Side-chain swaps in a nanobody against coronafacic acid synthetase

The starting design is a nanobody that sits on a mostly helical patch of its target, coronafacic acid synthetase from Actinomycetota.

Target: MTVGSGEKQAETLETTLKEILVEDLFLDVPAERIGDDDGLQDVLGLDSLGFVELRAQCEQRFGVKITDAEFTPVHFRSVRTVADLVRALRANAAGEHVAVPK

Starting nanobody: DVQLVESGGGLVQPGGSLRLSCAASGRLSSIATMGWFRQAPGKEREFIGAINWKGGSPYYALSEKGRFTISRDNSKNTLYLQMNSLRPEDTAVYYCAATGNIIAFEDDYEYWGQGTLVTVSS

In silico complex, binder last:
Amino acid sequence: MTVGSGEKQAETLETTLKEILVEDLFLDVPAERIGDDDGLQDVLGLDSLGFVELRAQCEQRFGVKITDAEFTPVHFRSVRTVADLVRALRANAAGEHVAVPK
Amino acid sequence: DVQLVESGGGLVQPGGSLRLSCAASGRLSSIATMGWFRQAPGKEREFIGAINWKGGSPYYALSEKGRFTISRDNSKNTLYLQMNSLRPEDTAVYYCAATGNIIAFEDDYEYWGQGTLVTVSS
Repeated sequence: MTVGSGEKQAETLETTLKEILVEDLFLDVPAERIGDDDGLQDVLGLDSLGFVELRAQCEQRFGVKITDAEFTPVHFRSVRTVADLVRALRANAAGEHVAVPK
Repeated sequence: DVQLVESGGGLVQPGGSLRLSCAASGRLSSIATMGWFRQAPGKEREFIGAINWKGGSPYYALSEKGRFTISRDNSKNTLYLQMNSLRPEDTAVYYCAATGNIIAFEDDYEYWGQGTLVTVSS
């Protein structure tokens, strides 16, 4: 049996988000040095334009809609919190009950 | 060009409730997000919560769960903070603030009221 998708942690939403930050938002840090819980604003230095672009990239890359009500510092605090939001939005679109974090 | 005026502060006993108001006037089209902050004596200013001015649900700092409720009345251009189960550590000057940014971090707020004092005595 070949290794199927057993390395899912290497292709997590968190991993993809770090690549977006480096490649699409031009963050001056290697993706492997970005921690899941690093503050996007206070540690990694994203500004308002950066957050607007991150929202757009998340919508495009993950096939979700992020409303103005969801576009908040609570949801966009870190790579982990953005990934949690995307997971919740995907689950709601699939009909599963997953509360969007507030 | 935006003016924010807080009201409703005062002295309240522990366990009591108080509702603060913030009346907004001036160039209201410049506002996308409004929020509440507080500053206790000798402490840093603390974010409480905010709301998108044109819609959406309020959101709160992680530390402010269950006791405070933010709402707005667009017909009066007024933001509210309902505070329940008040404790002496809630004693602070409470500030209303506004920004043109939809996503708004603490240092993005550009319009500020003068504050209203809430004292919870025990």

Numbering runs sequentially along each chain, without an antibody scheme. In the binder's CDR3 loop, Ile103 nestles among target Phe51, Phe71, Thr72, Pro73 and Phe76, with Ile102 and Phe105 packing alongside. Binder Asn101 and Asp107 hydrogen-bond to target Ser48 and Gln41, respectively. Tyr59 in CDR2 covers target Thr72, Pro73 and Val74, and framework Leu62 meets target Arg77.

Every structure here is modeled, and every binding outcome is predicted from that model rather than measured. Each trial alters the parent sequence, the best binder so far.

1. Problem: What follows from swapping glycine 56 to glutamate and phenylalanine 105 to isoleucine? Gly56 grazes target Ala69, while Phe105 rests against target Gln41, Phe51 and Pro73. Solution: Predicted affinity falls sharply, and no reliable pose emerges. Losing the aromatic ring may matter, but the swaps cannot be judged separately.

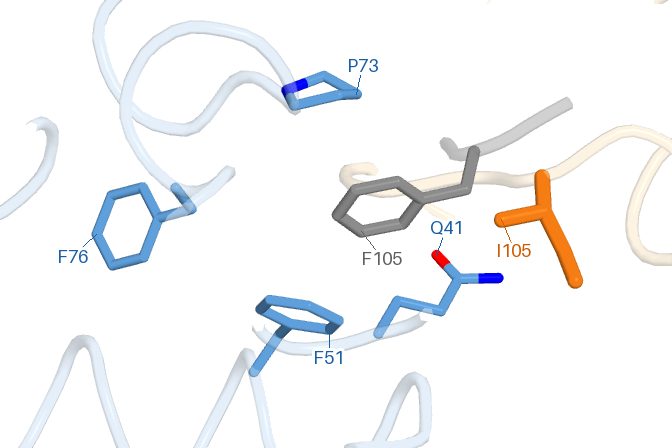
Phenylalanine 105 (gray) to isoleucine (orange), with target Gln41, Phe51, Pro73 and Phe76 (blue). Only one of the repeated predictions is pictured each time, with dashes for its possible hydrogen bonds; some don't hold up in repeat predictions, and the text doesn't count them.

2. Problem: Binder Asp107 hydrogen-bonds to target Gln41. What does swapping aspartate 107 to phenylalanine do? Solution: The variant is predicted to bind far more weakly. Its placement becomes uncertain, probably because the bulky ring cannot supply that bond.

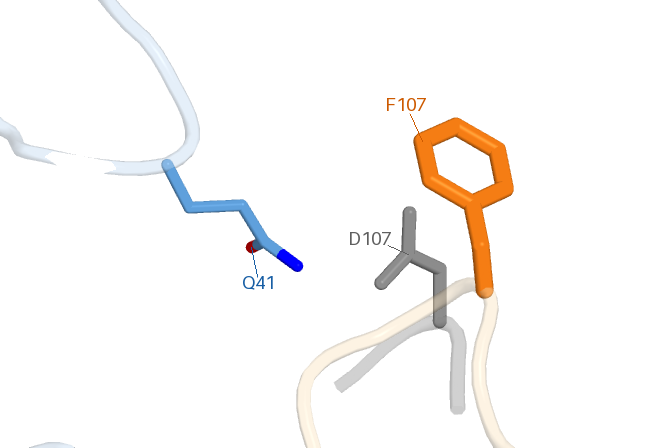
Aspartate 107 to phenylalanine, with target Gln41.

3. Problem: How do serine 29 to phenylalanine, isoleucine 102 to proline and aspartate 107 to asparagine fare together? Ser29 has no lasting contact, Ile102 meets target Asp68 and Phe71, and Asp107 bonds to target Gln41. Solution: The variant comes out ahead in the prediction and becomes the parent sequence. Phe29 stays off the target, Pro102 retains target Phe71, and Asn107 keeps the bond. Binder Asn52 gains a hydrogen bond to the backbone of target Asp68. Proline may stiffen the loop, though this trial isolates no swap.

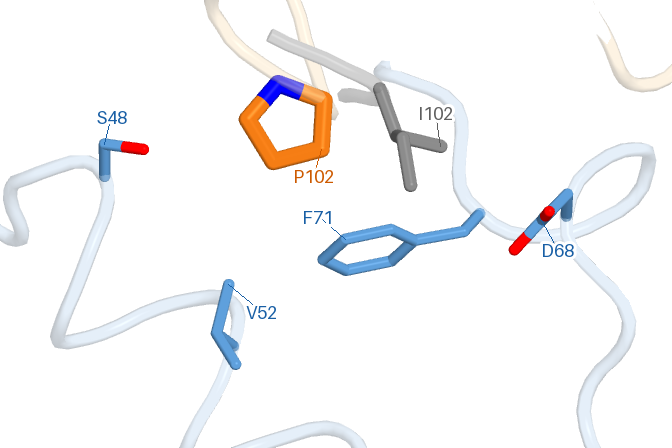
Isoleucine 102 to proline, with target Ser48, Val52, Asp68 and Phe71.

4. Problem: Binder Asn52 and Asn107 bond to target Asp68 and Gln41, respectively. What about asparagine 52 to tyrosine with asparagine 107 to serine? Solution: This is expected to be a much weaker binder, and it finds no convincing pose. Tyrosine may be too large, or serine too short, to preserve those bonds.

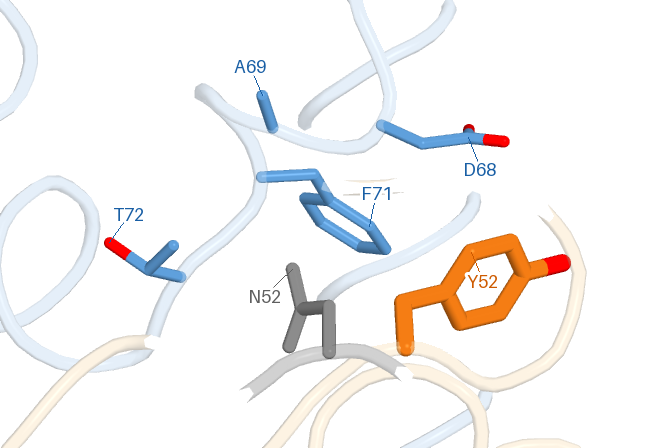
Asparagine 52 to tyrosine, with target Asp68, Ala69, Phe71 and Thr72.

5. Problem: What comes of serine 57 to tyrosine, alanine 104 to leucine and asparagine 107 to threonine? Ser57 brushes target Ala69, Ala104 brushes target Pro73, and Asn107 bonds to target Gln41. Solution: The trio comes out far behind in the prediction. With no dependable pose, crowding and a lost hydrogen bond both remain possible causes.

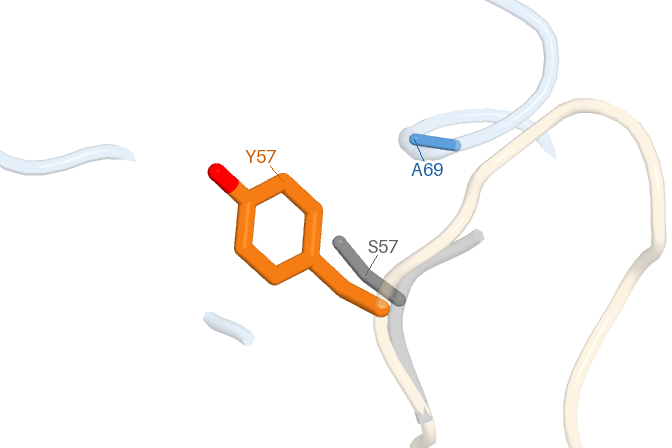
Serine 57 to tyrosine, overlaid on the parent's pose, with target Ala69.

6. Problem: Binder Tyr59 covers target Thr72, Pro73 and Val74. How does tyrosine 59 to phenylalanine fare? Solution: Predicted affinity falls steeply, and the model cannot place the binder reliably. Only a hydroxyl is removed, which suggests it matters, although no hydrogen bond from it is seen.

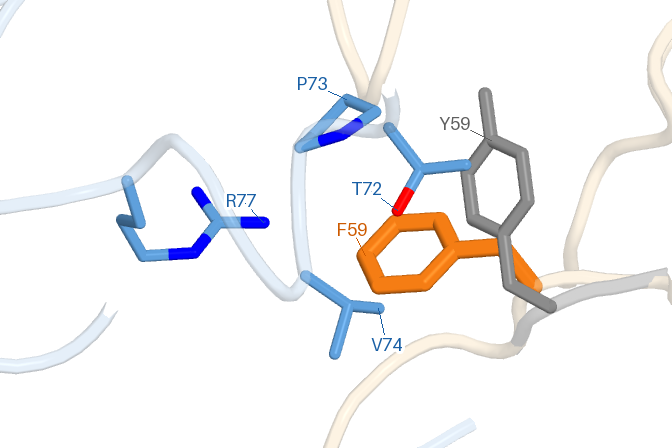
Tyrosine 59 to phenylalanine, overlaid on the parent's pose, with target Thr72, Pro73, Val74 and Arg77.

7. Problem: Binder Asn101 now just grazes target Ser48. What does asparagine 101 to phenylalanine bring? Solution: By the model, binding is much less likely. No clear pose forms, perhaps because a large hydrophobic ring fits poorly beside a small polar residue.

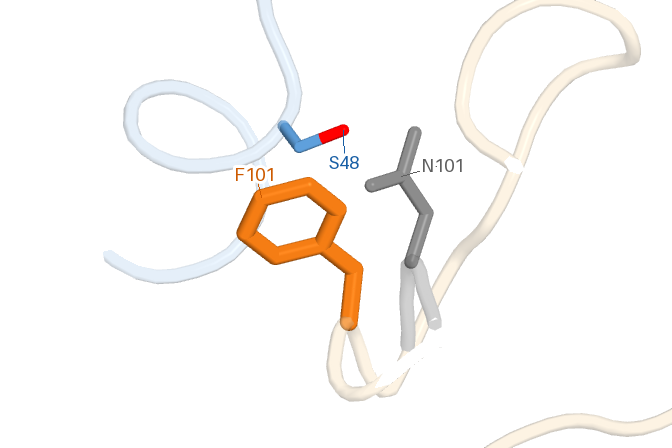
Asparagine 101 to phenylalanine, with target Ser48.

8. Problem: Binder Asn107 bonds to target Gln41. What happens on swapping asparagine 107 to aspartate, the starting residue? Solution: The variant is predicted to bind much more weakly. Asp107 hardly reaches target Gln41. This isolates one swap from trial 3 and suggests that the neutral amide, which both donates and accepts hydrogen bonds, suits this loop better.

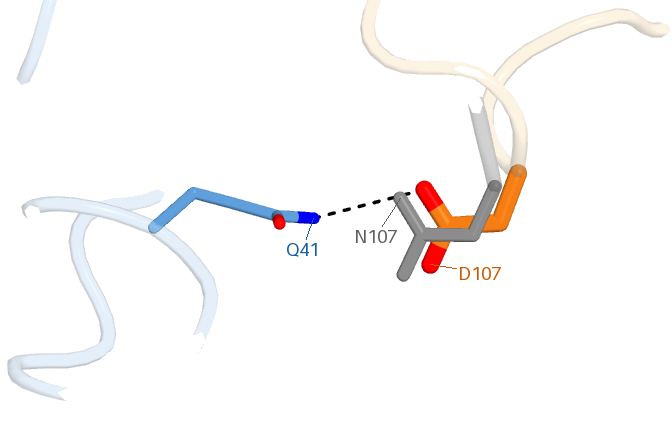
Asparagine 107 to aspartate, with target Gln41.

9. Problem: Binder Phe105 lies against target Gln41, Phe51 and Pro73. What about phenylalanine 105 to glutamate? Solution: A far weaker binder is expected, and its pose is unresolved. A charge is probably costly against the target's nonpolar rings.

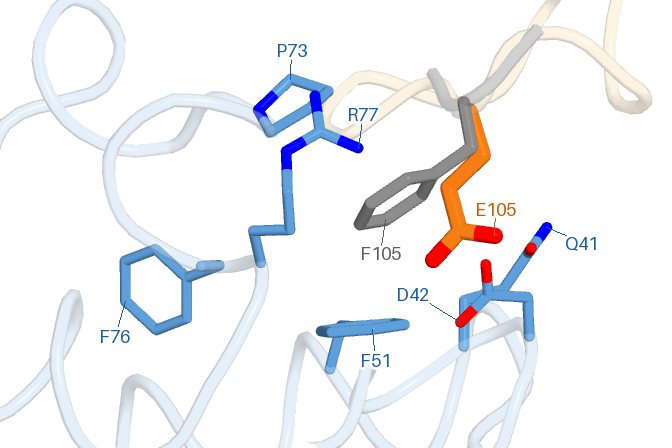
Phenylalanine 105 to glutamate, overlaid on the parent's pose, with target residues including Gln41, Phe51 and Pro73.

10. Problem: Binder Gly55 skims target Ala69. What does glycine 55 to isoleucine do? Solution: Predicted affinity rises, and the swap joins the parent sequence. Ile55 presses against target Asp68 and Ala69, while binder Asn52 loses its hydrogen bond. The added packing seems to outweigh that loss.

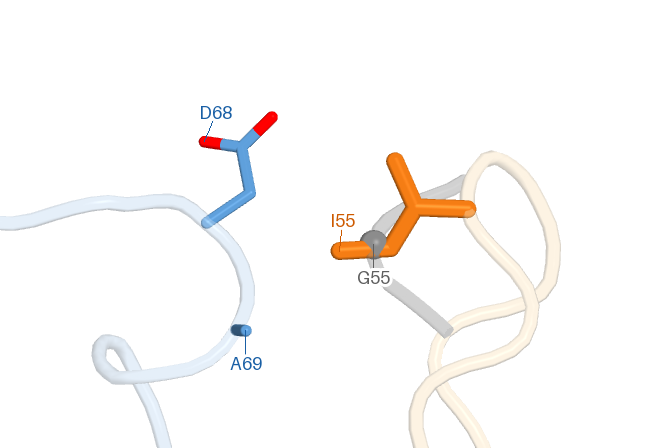
Glycine 55 to isoleucine, with target Asp68 and Ala69.

11. Problem: Binder Tyr109 has no persistent target contact. How does tyrosine 109 to phenylalanine fare? Solution: It comes out behind in the prediction. Phe109 also stays off the target, so contacts do not explain the result.

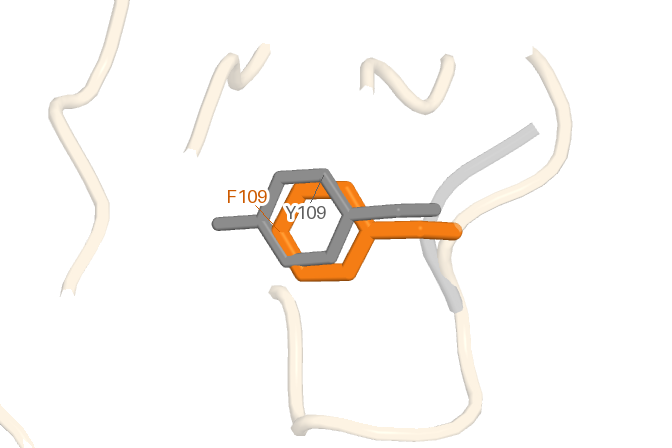
Tyrosine 109 to phenylalanine, with no target residue nearby.

12. Problem: Binder Ile55 leans on target Asp68 and Ala69. What follows from isoleucine 55 to threonine? Solution: The variant is predicted to bind more weakly. Thr55 only brushes target Asp68, suggesting that the larger, nonpolar side chain is needed to span the gap.

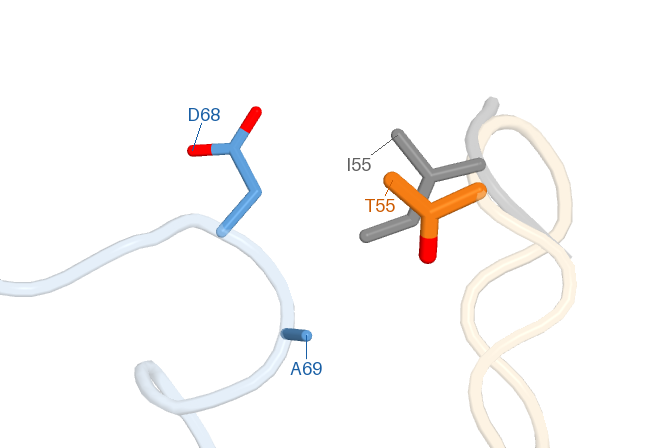
Isoleucine 55 to threonine, with target Asp68 and Ala69.

13. Problem: Thr33 in CDR1 makes no lasting target contact. What about threonine 33 to isoleucine? Solution: This is expected to be a stronger binder, and it becomes the parent sequence. Ile33 makes no lasting contact either, so any benefit is presumably indirect.

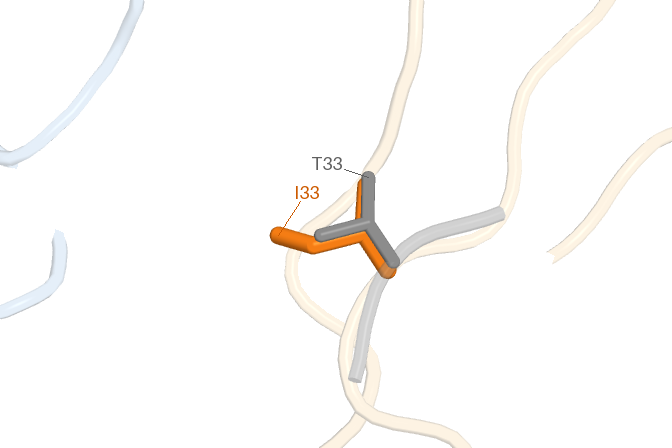
Threonine 33 to isoleucine, with no target residue nearby.

14. Problem: What do isoleucine 103 to methionine and alanine 104 to tyrosine do together? Ile103 sits among target Phe51, Phe71, Thr72, Pro73 and Phe76, while Ala104 grazes target Pro73. Solution: Predicted affinity falls a long way, and no trustworthy pose remains. Flexible methionine may fit the hydrophobic cluster less snugly, or tyrosine may crowd its edge.

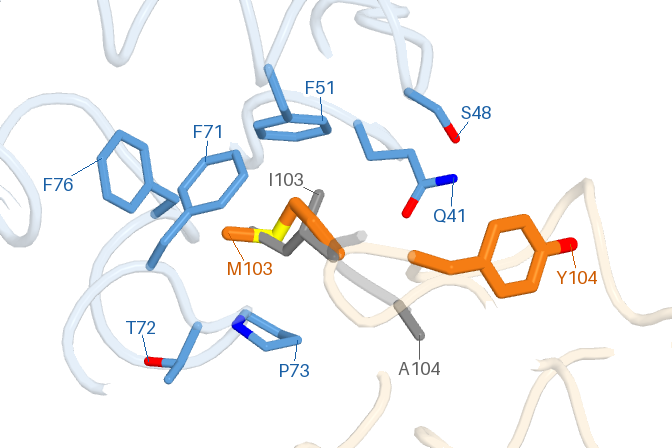
Isoleucine 103 to methionine and alanine 104 to tyrosine, with target residues including Phe51, Phe71, Pro73 and Phe76.

15. Problem: Binder Tyr59 still covers target Thr72, Pro73 and Val74. How does tyrosine 59 to phenylalanine fare in the present parent sequence? Solution: It is predicted to bind more weakly, though the drop is milder than in trial 6. Phe59 holds target Thr72 and Pro73 but loses Val74. The hydroxyl may help seat the ring.

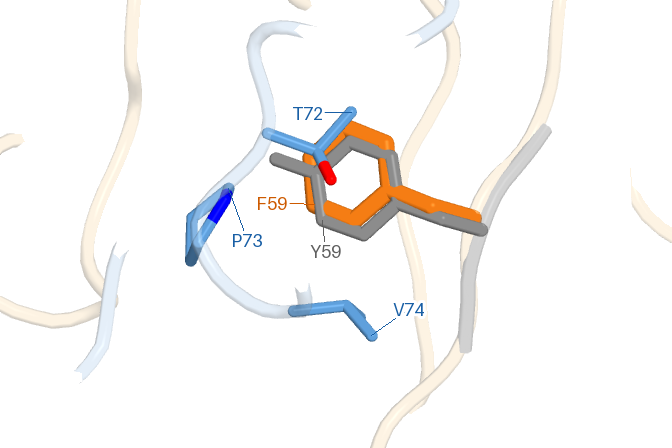
Tyrosine 59 to phenylalanine, with target Thr72, Pro73 and Val74.

16. Problem: What comes of asparagine 52 to isoleucine, asparagine 101 to methionine and phenylalanine 105 to isoleucine? The asparagines skim target Asp68 and Ser48, respectively, and Phe105 meets target Gln41, Phe51, Pro73 and now Arg77. Solution: The variant is far less likely to bind, by the model, and has no settled pose. Losing the ring is a plausible cause, as in trials 1 and 9, but the other swaps may contribute.

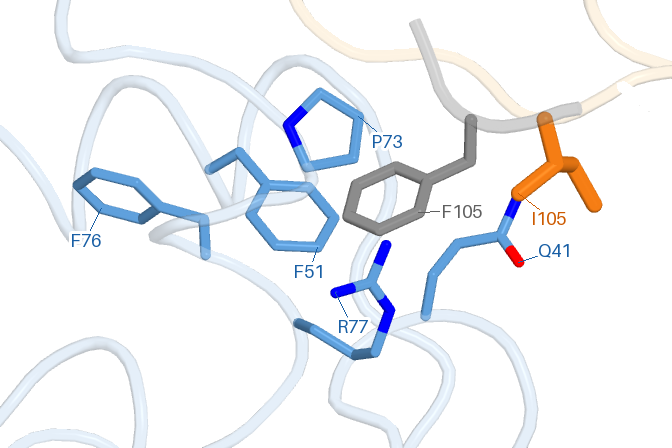
Phenylalanine 105 to isoleucine, overlaid on the parent's pose, with target Gln41, Phe51, Pro73, Phe76 and Arg77.

17. Problem: Neither Tyr109 nor Glu110 of the binder consistently touches the target. What about tyrosine 109 to phenylalanine with glutamate 110 to aspartate? Solution: The variant is predicted to bind more tightly, and both swaps enter the parent sequence. Neither gains a contact that would explain this. Since Phe109 alone came out behind in an earlier parent, Asp110, the pairing or the changed background may be responsible.

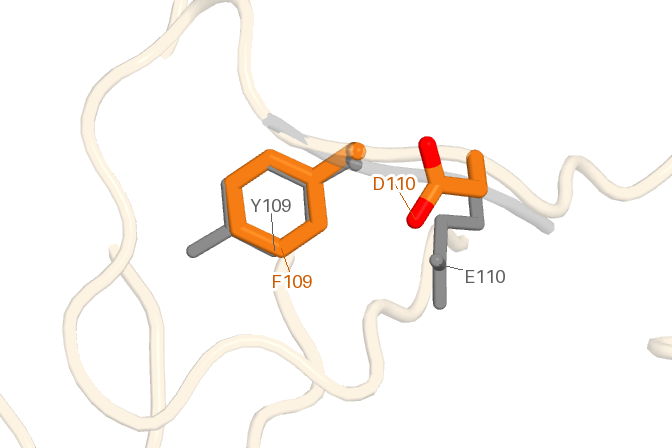
Tyrosine 109 to phenylalanine and glutamate 110 to aspartate, with no target residue nearby.

18. Problem: Binder Tyr59 now rests on target Thr72 and Pro73. What does tyrosine 59 to leucine do? Solution: It comes out far behind in the prediction, without a credible pose. Leucine lacks both the flat ring and the hydroxyl that this surface seems to prefer.

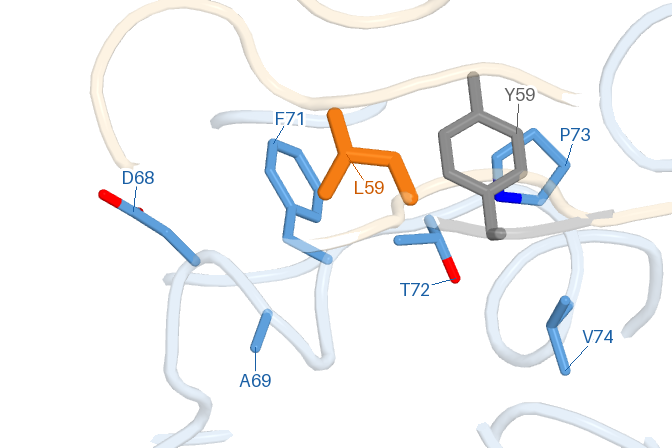
Tyrosine 59 to leucine, overlaid on the parent's pose, with target residues including Thr72, Pro73 and Val74.

The best design overall comes from trial 17 and is predicted to bind far more tightly than the start, with a confidently modeled interface. It carries Phe29, Ile33, Ile55, Pro102, Asn107, Phe109 and Asp110.

Final nanobody: DVQLVESGGGLVQPGGSLRLSCAASGRLFSIAIMGWFRQAPGKEREFIGAINWKIGSPYYALSEKGRFTISRDNSKNTLYLQMNSLRPEDTAVYYCAATGNPIAFENDFDYWGQGTLVTVSS

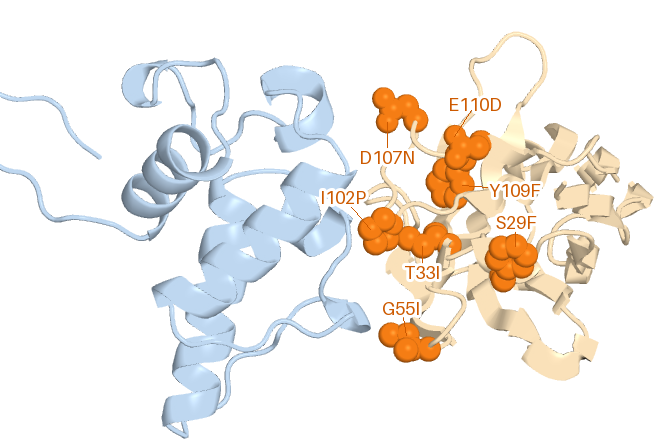
The final complex, with the target pale blue, the binder pale orange and the changed side chains as orange spheres.

The predictions favor a hydrophobic center, with binder Ile103 among the target's phenylalanines and aromatic Phe105 against target Phe51 and Pro73. In CDR2, they favor tyrosine at 59 over target Thr72 and Pro73, and a sizable nonpolar residue at 55 against target Asp68 and Ala69.

Around that center, they favor polar side chains. Binder Asn107 and Asp108 hydrogen-bond to target Gln41, binder Glu106 forms a salt bridge with target Arg77, and binder Ser57 and Asn101 meet target Ala69 and Ser48, respectively.

By the model, the things to avoid are replacing binder Tyr59 or Asn107, placing glutamate at 105, and putting a bulky ring at 101. Swaps at 52, 56, 57, 103 and 104 fare poorly too, but appear only in combinations, so their individual effects remain unknown.